# Nanobody replacements against a Magnaporthaceae BAG domain-containing protein

The target is a BAG domain-containing protein from Magnaporthaceae.

Target sequence: MAQQLDDIRGMLRAMQQDMLEFRGRLERIETRVIASDSNAIARVLNSILTRPDDTLHPLRALATNENIPDFPRTREDIDSMNADTLETMLRALDQPLGGELLEKRRRLKHAIGIVLESL

Starting nanobody, numbered sequentially like the target: EVQLVESGGGLVQAGDSLRLSCTASGRTSRIKTMAWFRQAPGKEREFVSVIRLSDGSTDYADSVRGRFSISADSAKNTVYLQMNSLKPEDTAVYYCAVSFMSFAGLRPTPGVMDHWGQGTQVTVSS

Modelled complex:
């Protein structure tokens, strides 16, 4: 009798821990979805910019839905960005981190909606 | 390449004012942002103030807003920090720094600054 009751209580505590973990995972998914939607809009707005000194529409970090520190103000600022800042930016946008500095800059420009080829 | 020379530090009493200067020399044409940071003993270097040279936009740490004012004289490649109503907690080494980036949010981290000055000591007593 006492052992069966303890077994049931143990199962209920395990189920409660699983529900808390599941809720936490849902909250992280919701955060990413909100950030991704905001970032999609920002990319579209950035894709119509034509001048190097046009002001960028900032993207948000996918993991947190927060502003990304040191986000460049203009297209041309990306070309002055050091490797560590580039890597932080690519990580915040869930982009690959490999490659040379020029490849990383190109990848970031694409990720934020900048059109690299002009007609 | 770029060299930064700070001046204007010193020992003052609480409530006094000081004006810091930082003059940039060398290849200064790429400088887009000038900033002040400070470091108190045993603490990490912290942001104080920034000016974006292209449009004159400024920002300040909350602890100094309303008391400190940043300005620039582009003809002299000089940035100033006017520090009014000084408090003992303002005691620190103040560093001038520059970046070749302009930033969307006007609060750059130390890691994006391209050149640093040697620092000037500000000590606020009592």
């Amino acid at each position: 009798m006492a052992q069966q009751l303890d077994d049931i209580r143990g199962m209920l505590r395990a189920m409660q821990q699983d529900m808390l973990e599941f809720r936490g995972r849902l909250e992280r998914i919701e955060t990413r979805v909100i950030a991704s939607d905001s970032n999609a809009i920002a990319r579209v707005l950035n894709s119509i910019l034509t001048r190097p000194d046009d002001t960028l529409h900032p993207l948000r970090a996918l993991a947190t839905n927060e502003n990304i520190p040191d986000f460049p103000r203009t297209r041309e600022d990306i070309d002055s960005m050091n490797a560590d800042t580039l890597e932080t930016m690519l990580r915040a946008l869930d982009q690959p981190l490999g490659g040379e500095l020029l490849e990383k800059r190109r990848r970031l420009k694409h990720a934020i909606g900048i059109v690299l080829e002009s007609l | 390449e770029v060299q930064l020379v700070e001046s204007g530090g010193g020992l003052v009493q609480a409530g006094d004012s000081l004006r810091l200067s930082c003059t940039a020399s060398g290849r200064t044409s790429r400088i887009k942002t000038m900033a002040w940071f400070r470091q108190a003993p045993g603490k990490e270097r912290e942001f104080v103030s920034v000016i974006r040279l292209s449009d004159g936009s400024t920002d300040y740490a909350d602890s100094v807003r309303g008391r400190f004012s940043i300005s620039a004289d582009s003809a002299k490649n000089t940035v100033y920090l006017q520090m009014n109503s000084l408090k003992p907690e303002d005691t620190a080494v103040y560093y001038c720094a520059v970046s070749f980036m302009s930033f969307a949010g006007l609060r750059p981290t130390p890691g994006v600054m391209d050149h640093w000055g040697q620092g000037t000591q500000v000590t606020v007593s009592s």

All structures and binding outcomes here are predictions from a model, and none is measured in an assay.

## Step 1: M101Y+A104Y

M101Y+A104Y is likely a setback. In the starting binder, M101 of CDR3 lies against target P72, D77, S80 and M81, while A104 rests on target F71 and pairs with it through a backbone hydrogen bond. With both tyrosines, the model cannot place the binder reliably. Rigid rings may be too bulky where a flexible methionine and a small alanine fit, though either replacement could be responsible.

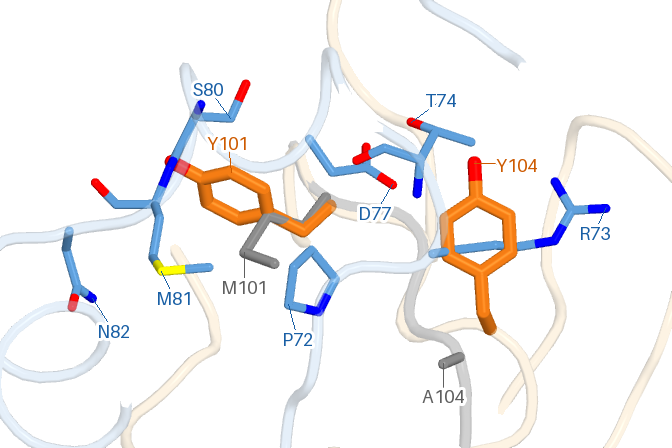
M101Y+A104Y overlaid on the earlier pose near target P72, D77, S80 and M81, with old side chains gray, new ones orange and target residues blue. Throughout, dashed lines are the polar contacts of just the one model drawn; only those that persist from model to model count as bonds in the text.

## Step 2: K32R

Computationally, the binder carrying K32R compares unfavorably with the running best. K32, in CDR1, forms salt bridges with target E76 and D77. Arginine keeps the positive charge, yet the variant has no dependable pose. Its broad, flat guanidinium group may suit this acidic pair less well than lysine's compact tip.

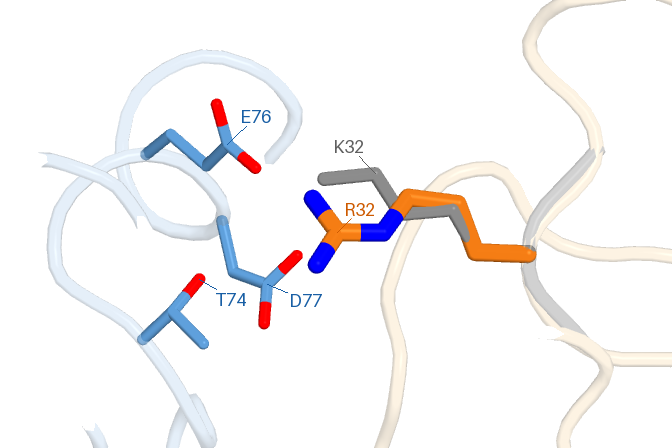
K32R overlaid on the earlier pose beside target T74, E76 and D77.

## Step 3: S102L

Relative to the running best, S102L makes the nanobody a poorer predicted binder. S102, in CDR3, sits against target R73, pairs with its backbone, and hydrogen-bonds to target D77 through both backbone and side chain. Leucine removes the hydroxyl and adds nonpolar bulk between charged residues, which plausibly explains why no clear binding mode emerges.

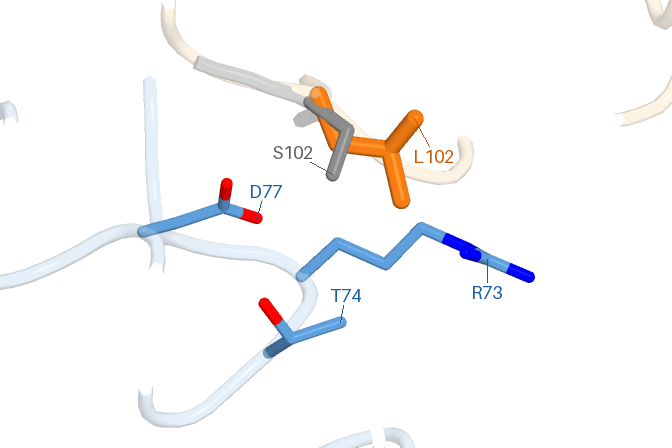
S102L overlaid on the earlier pose beside target R73, T74 and D77.

## Step 4: M101H+F103D

M101H+F103D is expected to be a setback, and its placement on the target is uncertain. Histidine is shorter and more polar than the methionine that spans target P72 to M81. The binder's F103 leans on target D70, so aspartate there could trade a packing contact for charge repulsion. The two effects cannot be separated.

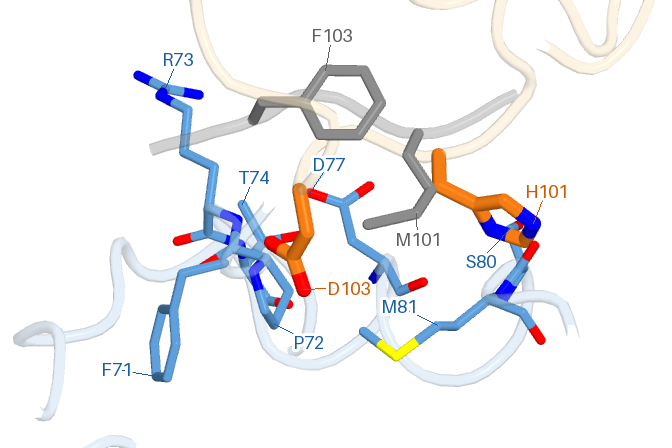
M101H+F103D overlaid on the earlier pose near target F71, P72, D77 and M81.

## Step 5: R52Y+V112F

In the model, R52Y+V112F binds less favorably than the running best. R52, in CDR2, touches target R73 despite their like charges, and V112, in CDR3, nestles against target D70 and T85. Tyrosine should relieve the repulsion, but the variant finds no settled pose. Either ring might crowd the interface. The starting design remains the running best.

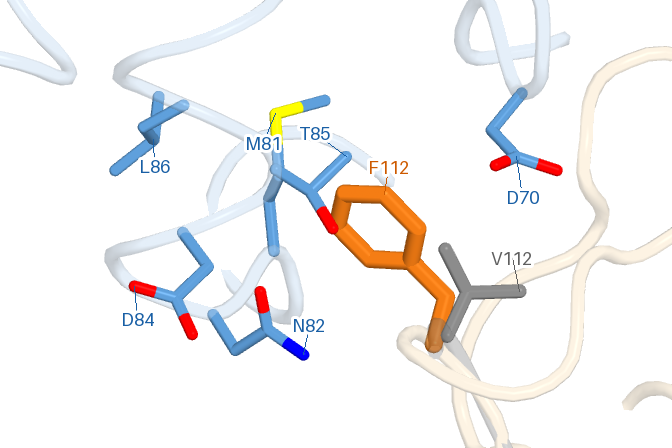
V112F overlaid on the earlier pose near target D70, M81 and T85.

## Step 6: A104V

Relative to the running best, A104V makes a far better predicted binder. Valine keeps the backbone hydrogen bond to target F71, and its packing partner is now target P58 rather than F71. A small branched hydrocarbon suits a proline ring, and the added methyl groups probably fill space that alanine leaves empty.

Two salt bridges disappear, binder K32 to target E76 and binder D55 to target R73, so neither seems essential. A104V is carried forward.

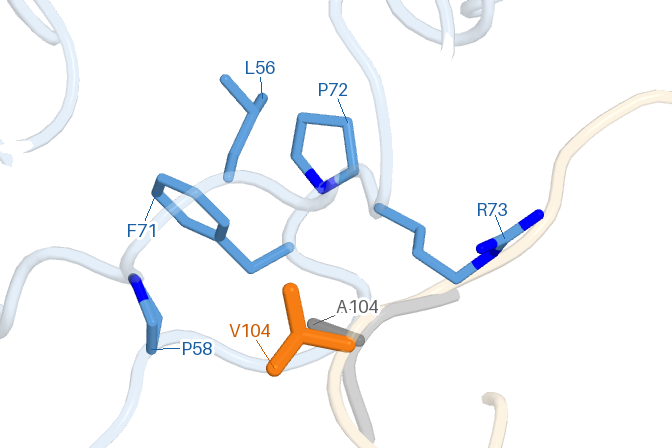
A104V beside target L56, P58 and F71.

## Step 7: F100V+S102T

F100V+S102T is likely a major setback. In CDR3 of the running best, F100 only grazes target D77 and S80, while the S102 hydroxyl hydrogen-bonds to both target R73 and D77. The variant cannot be positioned with confidence. Threonine's extra methyl may disturb that network, or the lost ring may support the binder's own loop.

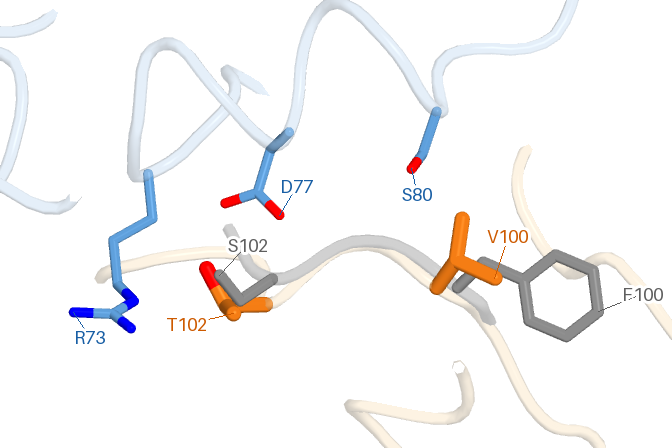
F100V+S102T overlaid on the earlier pose near target R73, D77 and S80.

## Step 8: G105Q

Computationally, the binder carrying G105Q fares much worse than the running best. G105, in CDR3, has no consistent contact with the target, and the glutamine variant has no reliable pose, so contacts do not explain the drop. Losing glycine's backbone freedom might matter in this background.

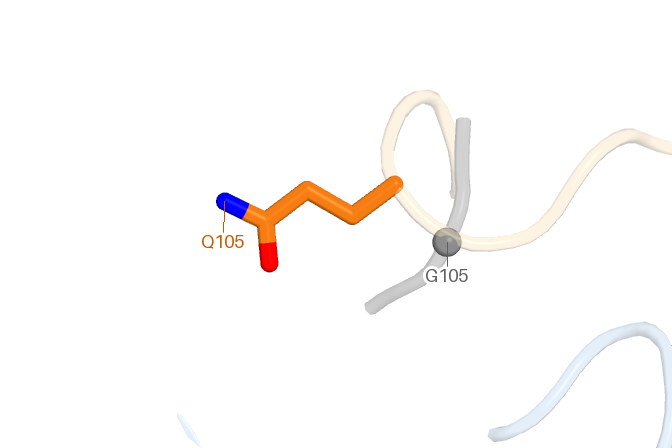
G105Q overlaid on the earlier pose, with no target residue close enough to draw.

## Step 9: R107D

Against the running best, R107D makes a far poorer predicted binder, with no well-defined complex. R107, in CDR3, only brushes target D70. Even so, reversing its charge near that aspartate could turn a mild attraction into repulsion.

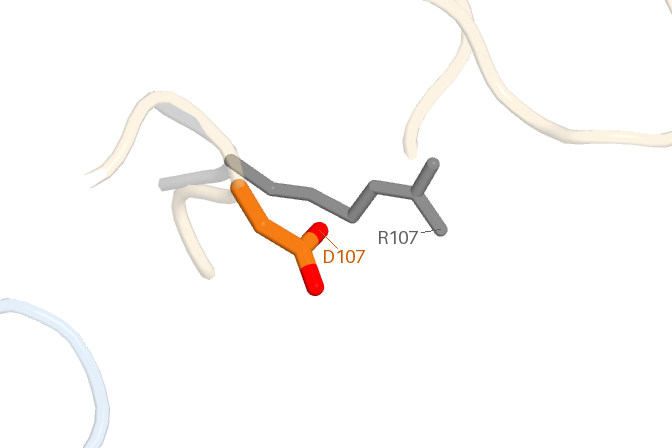
R107D overlaid on the earlier pose, with no target residue near enough to show.

## Step 10: F103I

F103I is predicted to be a large setback. The binder's F103 lies against target D70, and with isoleucine the pose becomes uncertain. The side chain stays hydrophobic, which suggests that the ring's size or flat shape matters, either at the interface or within CDR3.

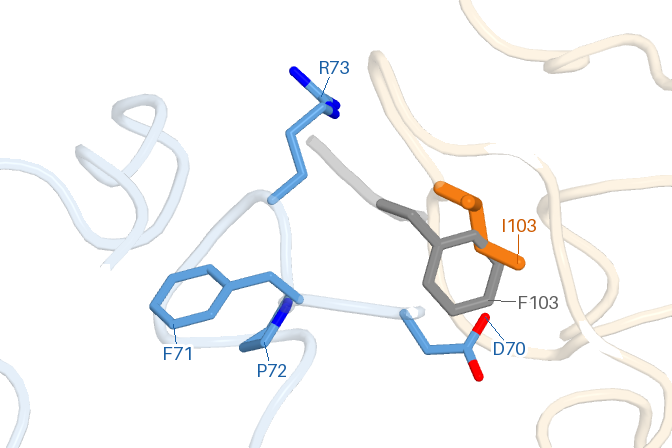
F103I overlaid on the earlier pose near target D70, F71, P72 and R73.

## Step 11: G111Y

The modelled binding of G111Y compares very unfavorably with the running best. G111, in CDR3, hydrogen-bonds to target N82 through its backbone. That close approach may leave little room for a side chain, and the tyrosine variant has no trustworthy placement.

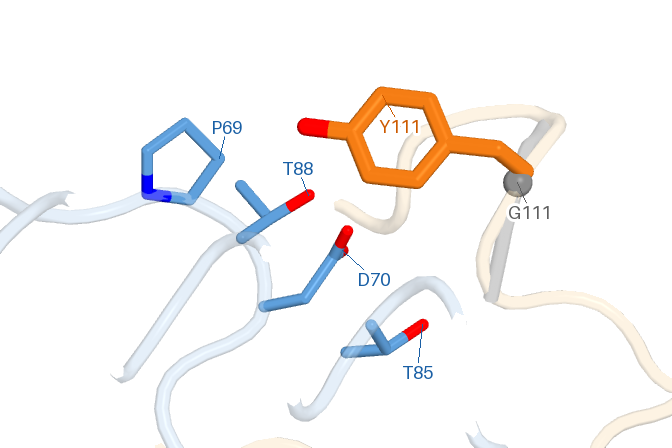
G111Y overlaid on the earlier pose near target P69, D70, T85 and T88.

## Step 12: R52I+S102T

Relative to the running best, R52I+S102T is expected to make a much poorer binder. Both binder residues contact target R73. Isoleucine removes a like charge but also shortens the side chain available for packing, while threonine alters the hydrogen-bonding position. No convincing pose results, and the pair does not show which replacement is responsible.

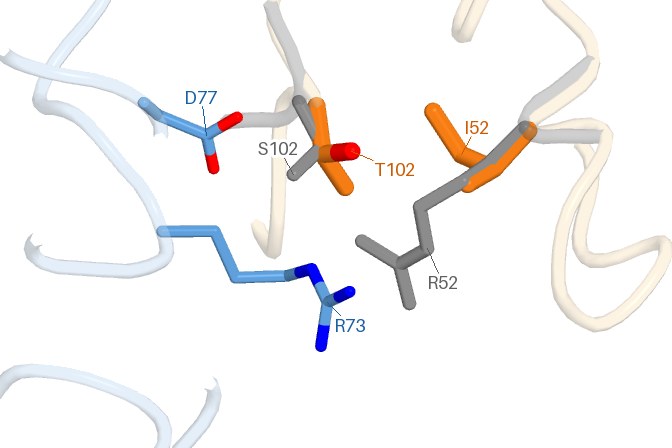
R52I+S102T overlaid on the earlier pose beside target R73 and D77.

## Step 13: S102T

S102T alone is likely a severe setback. Serine's bonds to target R73 and D77 give way to an unresolved pose, even though threonine also has a hydroxyl. In this background the added methyl seems poorly tolerated. It could account for steps 7 and 12 by itself, leaving the effects of F100V and R52I unknown.

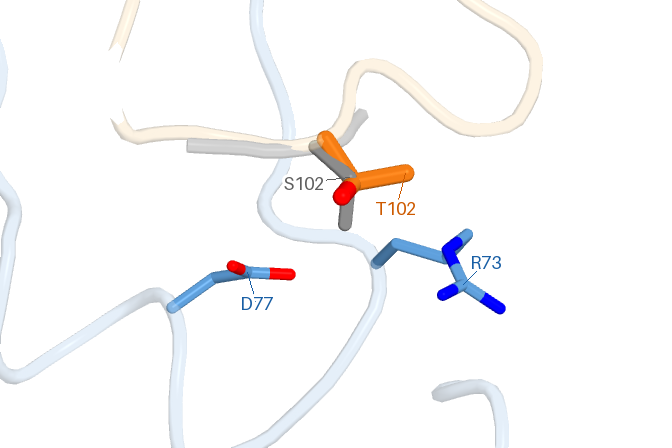
S102T overlaid on the earlier pose beside target R73 and D77.

## Step 14: S57A+G105Q

Computationally, the binder carrying S57A+G105Q compares favorably with the running best. Position 57, in CDR2, makes no lasting target contact as serine or alanine. Q105 now reaches target N67, giving CDR3 a contact that glycine lacks, and its polar amide is a reasonable neighbor for asparagine.

G105Q alone is strongly unfavorable in step 8, so the new contact cannot be the whole explanation. S57A may help indirectly, but the contacts do not show how, and it is never tried alone. Both replacements are carried forward with A104V.

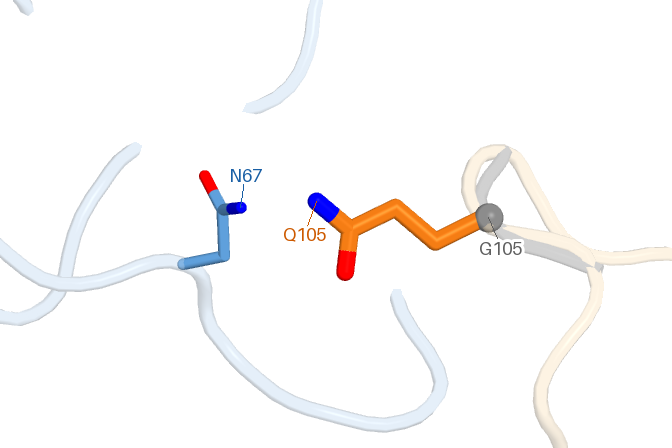
G105Q beside target N67.

## Step 15: S102T

Relative to the new running best, S102T makes a roughly equivalent predicted binder. T102 keeps the backbone pairing and packing with target R73 and the hydrogen bonds to target D77. Serine's side-chain bond to R73 is lost, as is the contact between binder M101 and target S80.

The contrast with step 13 suggests that tolerance for threonine depends on the rest of the binder. With no gain here, S102 stays.

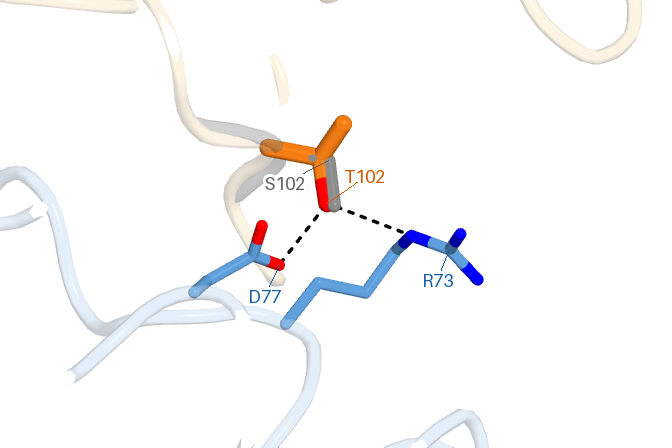
S102T beside target R73 and D77.

## The resulting design

The best design overall is S57A+A104V+G105Q. It is predicted to bind far better than the starting nanobody, with moderate confidence in the modelled interface.

Final sequence: EVQLVESGGGLVQAGDSLRLSCTASGRTSRIKTMAWFRQAPGKEREFVSVIRLSDGATDYADSVRGRFSISADSAKNTVYLQMNSLKPEDTAVYYCAVSFMSFVQLRPTPGVMDHWGQGTQVTVSS

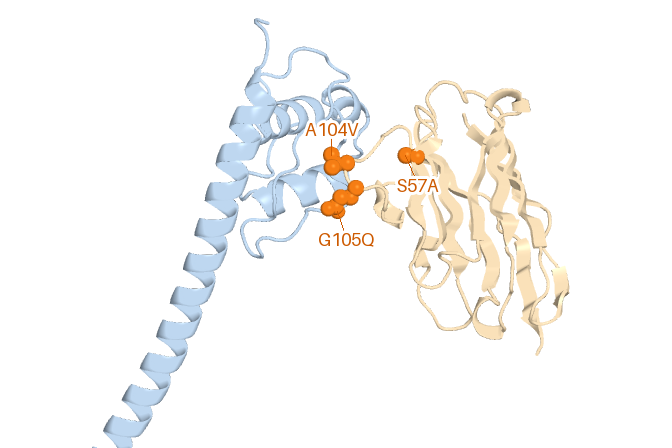
The whole final complex, with the target pale blue, the binder pale orange and side chains that differ from the start as orange spheres.

## What this target wants from a binder

The predictions favor a CDR3 laid along the target loop from D70 to R73, with backbone pairing from binder 104 to target F71 and from binder 102 to target R73. Position 104 favors a small branched hydrophobe, valine, that reaches target P58. Position 102 favors a small hydroxyl side chain for target D77, with serine safer than threonine.

Around these, the favored design keeps a flexible M101 across target P72, D77, S80 and M81, an aromatic F103 against target D70, and K32 paired with target D77. Binder T109 and V112 also contact target D70, and G111 bonds to target N82. Glutamine at binder 105 adds a contact with target N67, but is favored only alongside S57A.

The predictions argue against leucine at binder 102, isoleucine at 103, tyrosine at 111, a negative charge at 107 and even the conservative arginine at 32. New rings at 52, 101, 104 and 112 are disfavored in the pairs tried, though their individual effects remain unknown.